Design review of a nanobody against a GH16 domain-containing protein

The target, a GH16 domain-containing protein from Actinomycetota, had this sequence: MATATIHDDFDGGELDPTSWVDHYLPQWTTPERSAARYDWPSDGIRLRIDADQPGWREADGPMRVSNLQTGTFSGPADSTRGTHRHRLDGLRVVTPQPTRRLWTPTAGEVTVRVSASADPTVMVGIWLVGFEASGPEDSGELCIAELFGDKVGASTSIVRVGIKAHHDPRLVDEIRDIPLAIDATQPHSYGVRWSSDVTEFSVDGVVVMTSGQRVSYEQQLMIDLFEFPSSSVRAPANYPKSARIHSVRATSAT

The starting design was a nanobody (VHH) with this sequence: EVQLVESGGGLVQAGGSLGLSCSASGLDFRFYVMGWYRQAPGKQREFVARINVLDETDYADTVKGRFTISRDNAKNTVYLQMNSLKPEDTAVYYCSSDLGGRKRYWGQGTLVTVSS

Residues are numbered sequentially along each chain, not by an antibody scheme. The structures and all effects on binding came from computational prediction, not from measurement.

The site combined a floor of strands with the loops around it. The strands supplied the aromatic Trp127, Phe148 and Phe226 and the charged Glu141, Glu146 and Lys164. The loops ran from Glu58 to Met63, His84 to Asp89 and Phe228 to Ser231. In the starting model, the binder's CDR1 lay against the target's Pro62 and Pro229, CDR2 reached from Ala59 to Asp89, and CDR3 extended Arg102 toward the strands.

Round 1 applied Phe31Leu + Asp98Gln to the starting design and was predicted to weaken binding greatly. The binder's Phe31 had rested against the target's Pro62 and Pro229, while its Asp98 had formed a salt bridge with Arg87. The variant could not be placed reliably on the target. Aromatic rings stack well with proline, and glutamine lacks the charge to pair with arginine, so either substitution could have been responsible. Neither was kept.

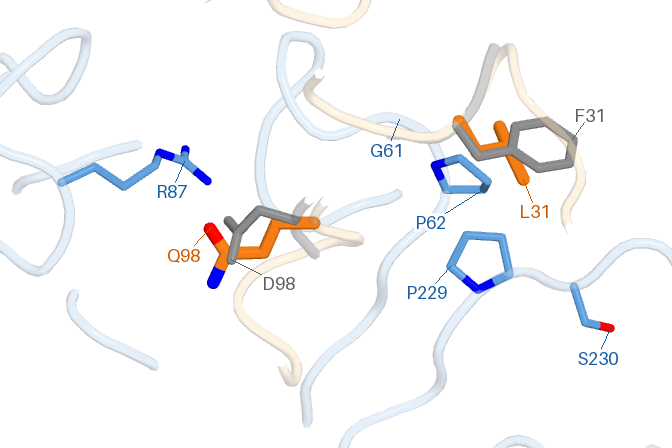
Phe31Leu + Asp98Gln, laid onto the earlier design's pose, near the target's Pro62, Arg87 and Pro229, with old side chains gray, new ones orange and target residues blue. Each close-up shows one of several predicted models, with close polar atoms joined by dashes; the text counts only contacts that most of the models share.

In round 2, Asp98Phe + Gly100Tyr + Lys103Leu was predicted to be strongly deleterious. Again the model found no convincing way to seat the binder. The salt bridge to the target's Arg87 was no longer possible, and a large ring replaced a glycine that had grazed Met63, His86 and Arg87. Lost charge and crowding were both plausible causes, and the effect of changing the binder's Lys103, which had touched Phe228, could not be separated from them. The starting design remained the running best.

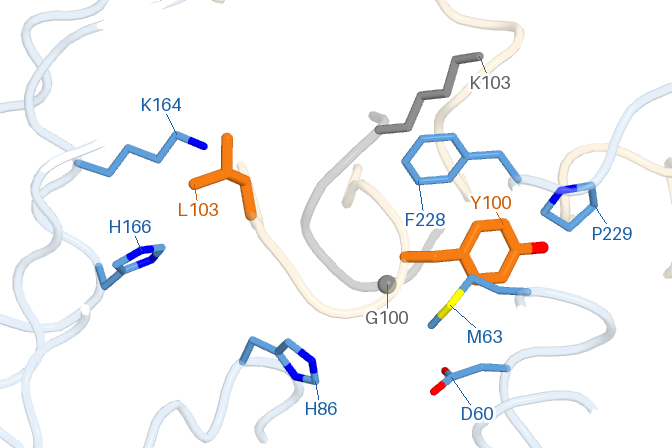
Gly100Tyr + Lys103Leu with the target's Met63, His86 and Phe228.

Round 3 introduced Arg50Ile + Asp58Phe + Lys103Leu, and predicted affinity increased. The binder's Arg50 had paired with the target's Asp89 but also sat near the positive Arg87, and its Asp58 had faced the negative Asp89. Now Ile50 lay against Leu88 and Asp89, Phe58 covered Asp89 and Gly90, and Leu103 reached Phe148 as well as Phe228. Replacing like-charge neighbours with nonpolar contact probably outweighed the lost salt bridge, though no single substitution could be credited. All three were carried forward as the running best.

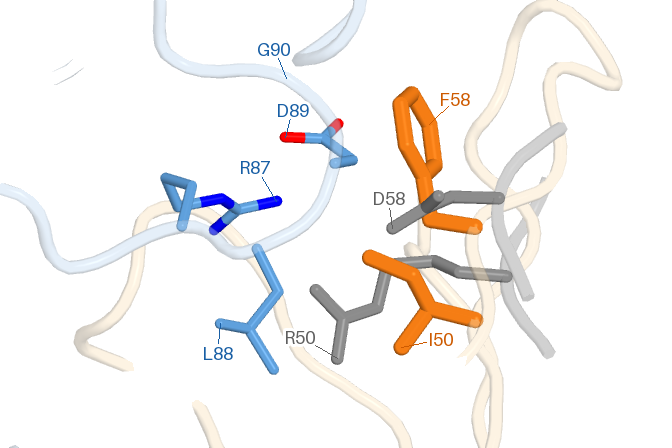
Arg50Ile + Asp58Phe with the target's Arg87, Leu88, Asp89 and Gly90.

Val53Leu, in round 4, was predicted to be neutral. The longer binder side chain moved its contact from the target's Ala59 to Asp60, apparently trading one part of the loop for an equally useful one. Val53 stayed.

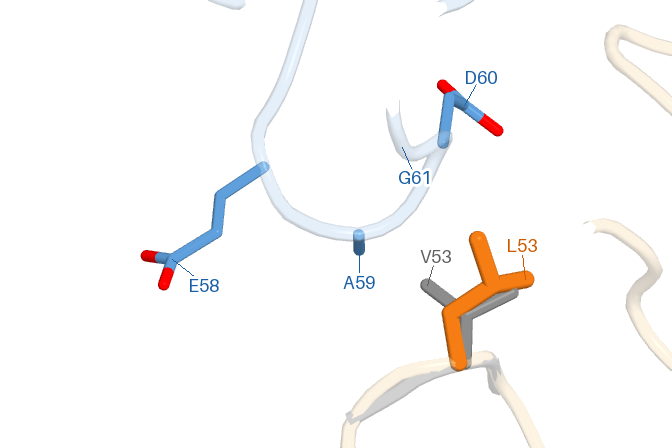
Val53Leu beside the target's loop from Glu58 to Gly61.

Round 5 combined Arg30Glu + Phe58Asp + Gly101Ile, which was predicted to destabilize the complex severely. Binder position 30 had no lasting contact with either charge. Asp58 gave up the ring's cover of the target's Asp89 and Gly90, and Ile101 pressed against His86 and Phe226, where glycine had only brushed His86 and Arg87. The binder's Asp28 gained contacts with Ser230 and Ser231, but its Arg102 lost the Glu141 salt bridge and its contact with Phe228. Bulk at 101 may have displaced that arginine, although the return of an acid near Asp89 could also have cost binding. The set was dropped.

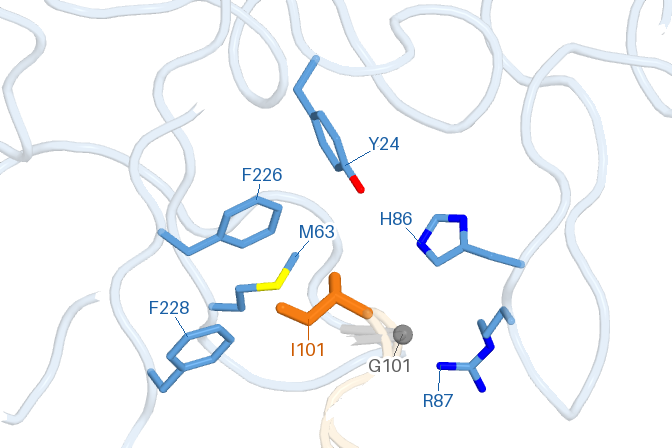
Gly101Ile among the target's Tyr24, His86, Arg87 and Phe226.

With Phe58Tyr + Leu99Glu in round 6, predicted affinity was essentially unchanged. The binder's Tyr58 covered the target's Asp89 and Gly90 as phenylalanine had. Glu99 kept Phe228 but lost leucine's contacts with Met63 and Pro229, and its CDR3 neighbours Arg102 and Leu103 drew away from Phe228. New contacts may have compensated: the binder's Tyr32 hydrogen-bonded to the Pro229 backbone, Gln44 met Val172 and Asn52 met Ala59. The running best stood.

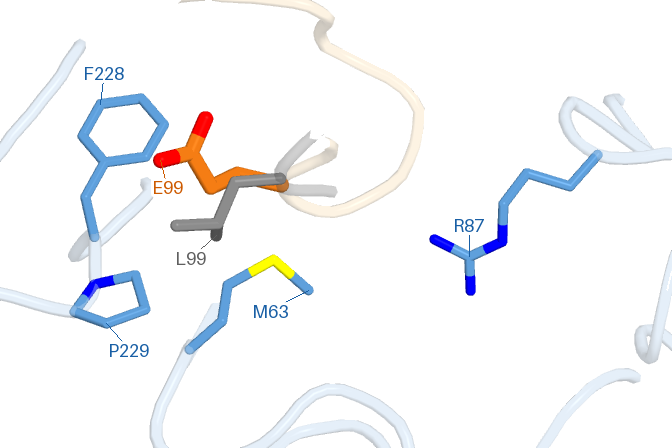
Leu99Glu with the target's Met63, Phe228 and Pro229.

Round 7 tested Gly101Ile + Leu103Ile and was predicted to weaken binding. The binder's Ile101 added contact with the target's Tyr24 and His86, and Ile103 touched Phe148 and Phe228 just as leucine had, so the contacts alone did not explain the decline. Isoleucine branches close to the backbone, and at either position it might have restricted the shape of CDR3. Both substitutions were discarded.

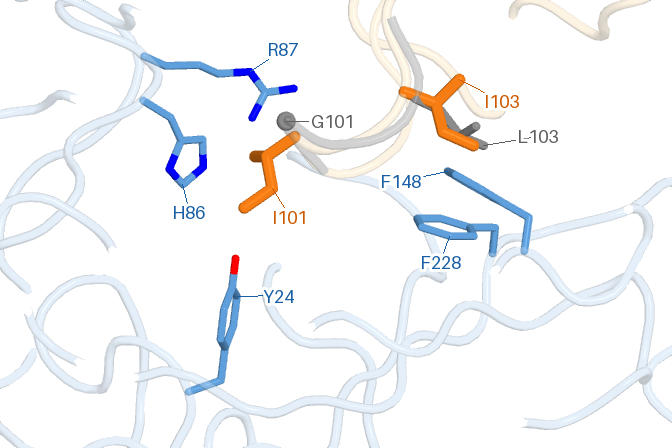
Gly101Ile + Leu103Ile with the target's Tyr24, His86, Phe148 and Phe228.

For Val33Ala + Gly101Trp, in round 8, predicted affinity decreased. The binder's Ala33 lost valine's faint contact with the target's Ala59 and Arg87, while Trp101 reached His86, His166 and His167. Once more, added contact at 101 came without a predicted gain, which suggested that glycine's small size or backbone freedom mattered there, though Ala33 may have shared the cost. The running best did not change.

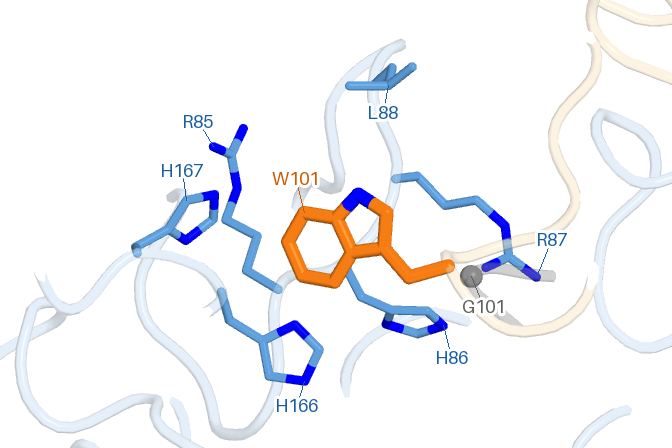
Gly101Trp near the target's His86, His166 and His167.

Round 9 made the single substitution Arg104Lys, predicted to leave binding about the same. Neither binder side chain held a consistent contact with the target in these models, and the positive charge was conserved. Arg104 was retained.

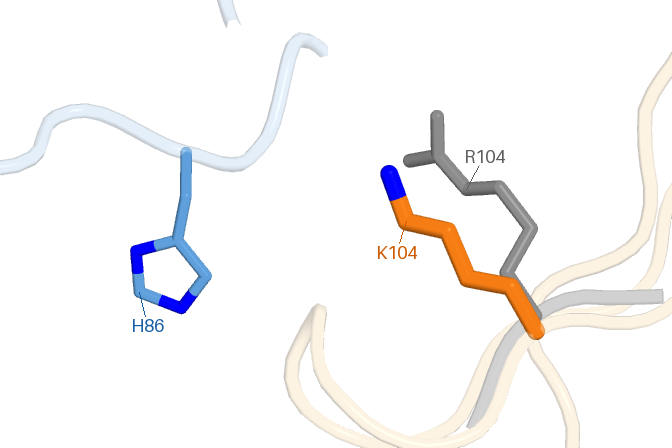
Arg104Lys with the target's His86.

In round 10, Val33Pro was predicted to stabilize the complex. The binder's Pro33 only skimmed the target's Ala59, Asp60 and Arg87, much as valine had skimmed Ala59 and Arg87. Elsewhere, the Tyr32, Gln44 and Asn52 contacts seen in round 6 reappeared, while the binder's Leu99 lost Pro229 and its Arg102 lost Phe226 and Phe228. Similar shifts had accompanied no gain in that round, so they were a poor explanation. Proline may instead have held the end of CDR1 in a suitable shape. It joined the running best.

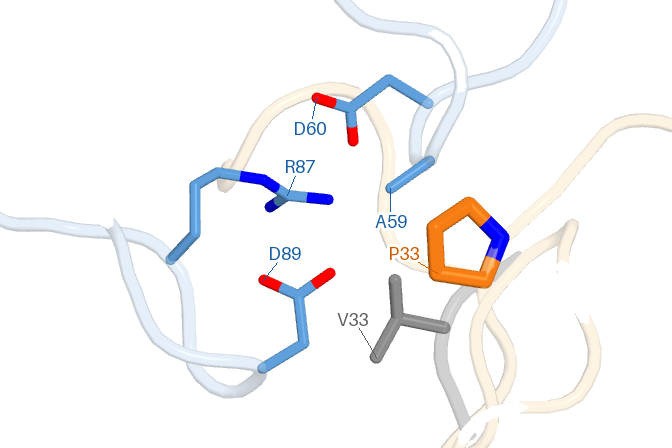
Val33Pro with the target's Ala59, Asp60 and Arg87.

Round 11 brought Phe31Trp, with no appreciable change in predicted affinity. The larger binder ring met the same target residues, Pro62 and Pro229, suggesting that either aromatic face served and that extra area added little. Phe31 was left in place.

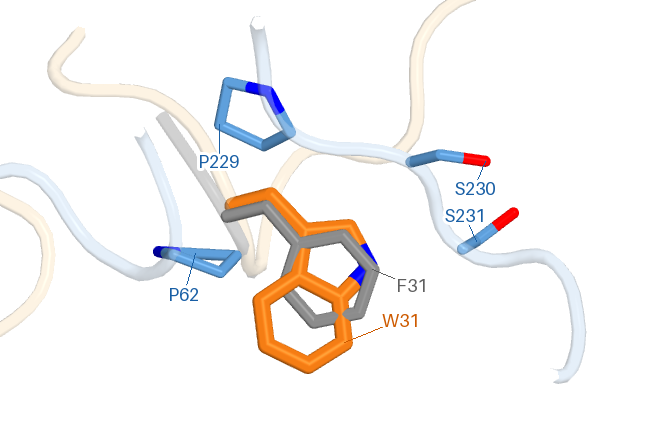
Phe31Trp by the target's Pro62 and Pro229.

Gly101Asp + Arg104Tyr followed in round 12 and was predicted to weaken binding sharply. The binder's Asp101 hydrogen-bonded to the target's Lys164 and His166, but brought a negative charge near Glu141. In the running best, Arg104 had come to lie against Phe148 and pair with Asp150, and tyrosine did neither. The salt bridge from the binder's Asp98 to Arg87 also disappeared. Repulsion and a disturbed CDR3 probably outweighed the new hydrogen bonds, and the pair was rejected.

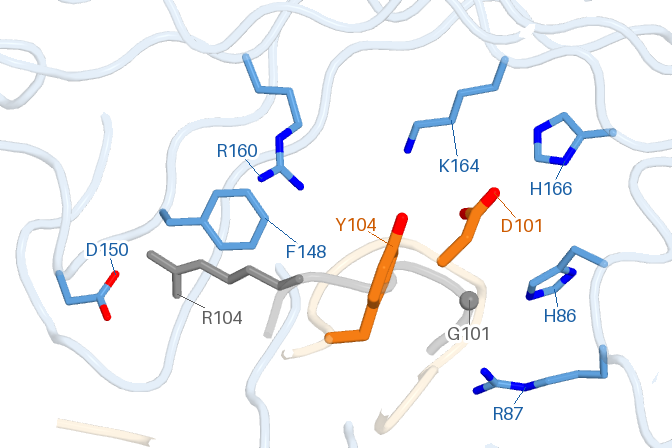
Gly101Asp + Arg104Tyr with the target's Phe148, Asp150, Lys164 and His166.

Round 13 tested Leu54Phe, and predicted affinity fell steeply. The new ring touched the target's Glu58 and Ala59, just as leucine had. However, the binder's Asn52 lost a hydrogen bond to Asp89, Val53 lost Gly61 and Gln44 lost Val172. In CDR3, Leu99 gained Met63 and Pro229, and Arg102 a hydrogen bond to His84. The bulkier residue may have pushed CDR2 out of position, at a cost those gains did not repay. Leu54 stayed.

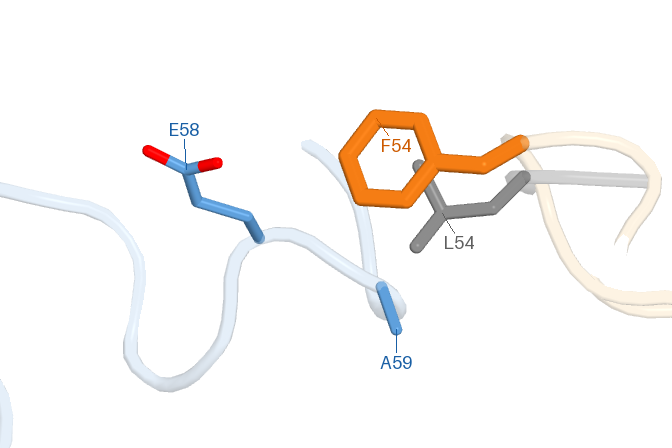
Leu54Phe beside the target's Glu58 and Ala59.

In round 14, Arg104Gly was predicted to be deleterious. The binder lost that side chain's contact with the target's Phe148 and its salt bridge to Asp150, although Arg102 gained a hydrogen bond to His84. The lost contacts were one possible cause, and a looser CDR3 backbone was another. The glycine was not kept.

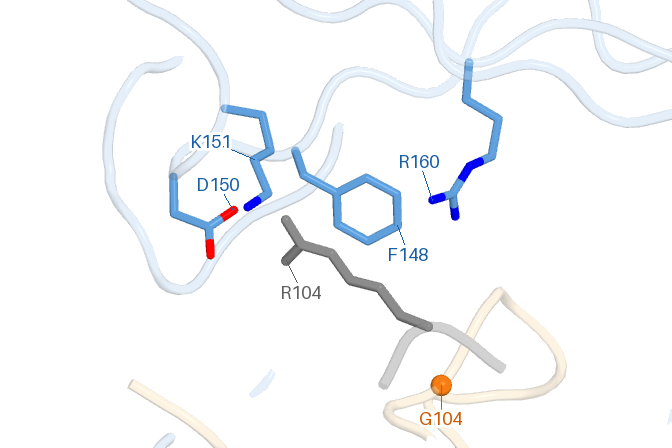
Arg104Gly near the target's Phe148 and Asp150.

Round 15 paired Tyr32Ser + Arg104Gln and was predicted to strengthen binding. Neither new binder residue made lasting contact, so tyrosine's hydrogen bond and packing with the target's Pro229 were lost, along with arginine's contacts with Phe148 and Asp150. Instead, the binder's Gly26 backbone hydrogen-bonded to Ser231, and Asp28 settled against Pro229 and Ser230. Gln44 left Val172, Asn52 left Ala59, and Val53 lost its backbone hydrogen bond to Ala59. The smaller Ser32 may have let CDR1 reseat, but the substitutions were not tested apart. The Asp150 salt bridge appeared dispensable here, which made flexibility the likelier problem with Gly104. This variant became the running best.

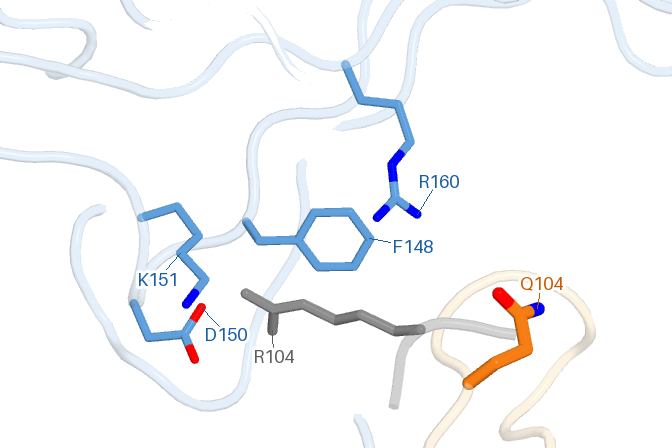
Arg104Gln near the target's Phe148 and Asp150.

Leu27Arg + Gly100Ser, in round 16, was predicted to destabilize the complex markedly. The binder's Arg27 hydrogen-bonded to the backbone of the target's Pro229, where leucine had only grazed Ser231, but the recently gained Gly26 and Asp28 contacts vanished. Ser100 pressed against Met63, whereas glycine had lightly touched Asp60, Met63, His86, Arg87 and Phe226. A displaced CDR1, too little room at position 100, or both could explain the result. Neither substitution was adopted.

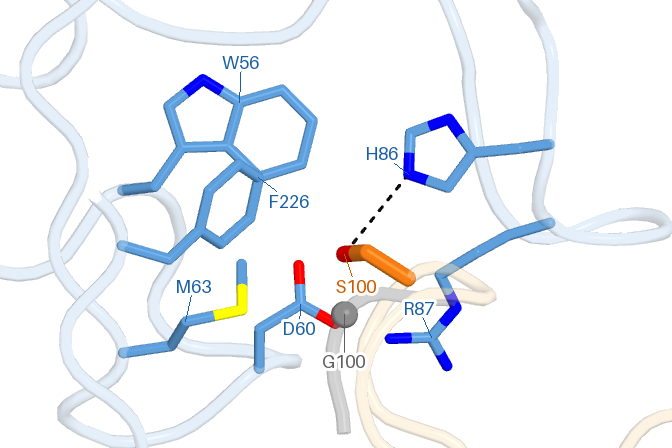
Gly100Ser among the target's Asp60, Met63, His86, Arg87 and Phe226.

The best design overall came from round 15. It carried Tyr32Ser + Val33Pro + Arg50Ile + Asp58Phe + Lys103Leu + Arg104Gln, had a confidently modelled interface, and was predicted to bind far more strongly than the start.

Its sequence was: EVQLVESGGGLVQAGGSLGLSCSASGLDFRFSPMGWYRQAPGKQREFVAIINVLDETFYADTVKGRFTISRDNAKNTVYLQMNSLKPEDTAVYYCSSDLGGRLQYWGQGTLVTVSS

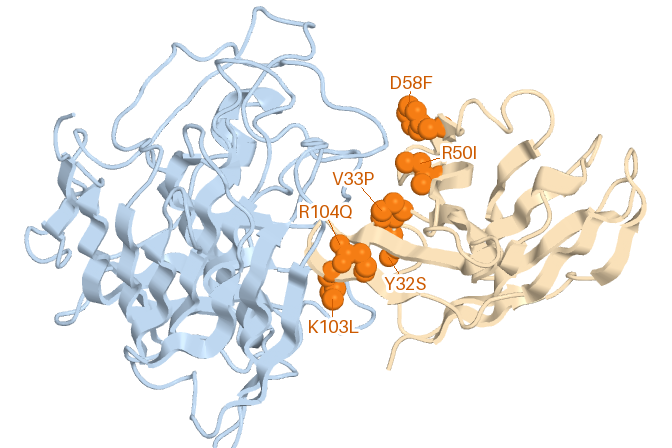
The whole final complex, with the target pale blue, the binder pale orange and the side chains that differ from the start as orange spheres.

The predictions favored a binder anchored by CDR3. Its Arg102, never itself substituted, paired with the target's Glu141 and Glu146, hydrogen-bonded to His84 and lay against Met123, Trp127, Phe226 and Phe228, despite the nearby positive Lys164. Around it, the favored binder residues were an acidic Asp98 for Arg87, leucine at 103 for Phe148 and Phe228, and glycines at 100 and 101. Leu99 also met Phe228, though glutamate was tolerated there alongside Tyr58.

At the edges, the predictions favored nonpolar cover of the target's Leu88 and Asp89 by the binder's Phe47, Ile50 and an aromatic residue at 58, with Asn52 hydrogen-bonding to Asp89. Medium-sized aliphatic residues at 53 and 54 suited the loop around Ala59. CDR1 did best with an aromatic ring at 31 against Pro62, proline at 33, and Gly26 and Asp28 along Pro229 to Ser231, in a design that also carried Ser32 and Gln104.

The predictions argued most directly against phenylalanine at binder position 54 and glycine at 104. Every variant that replaced Asp98, Gly100 or Gly101 also fared worse, although always with other substitutions present. Like charges facing the target's Arg87, Asp89 or Glu141 looked best avoided, and an added contact was no assurance of higher predicted affinity.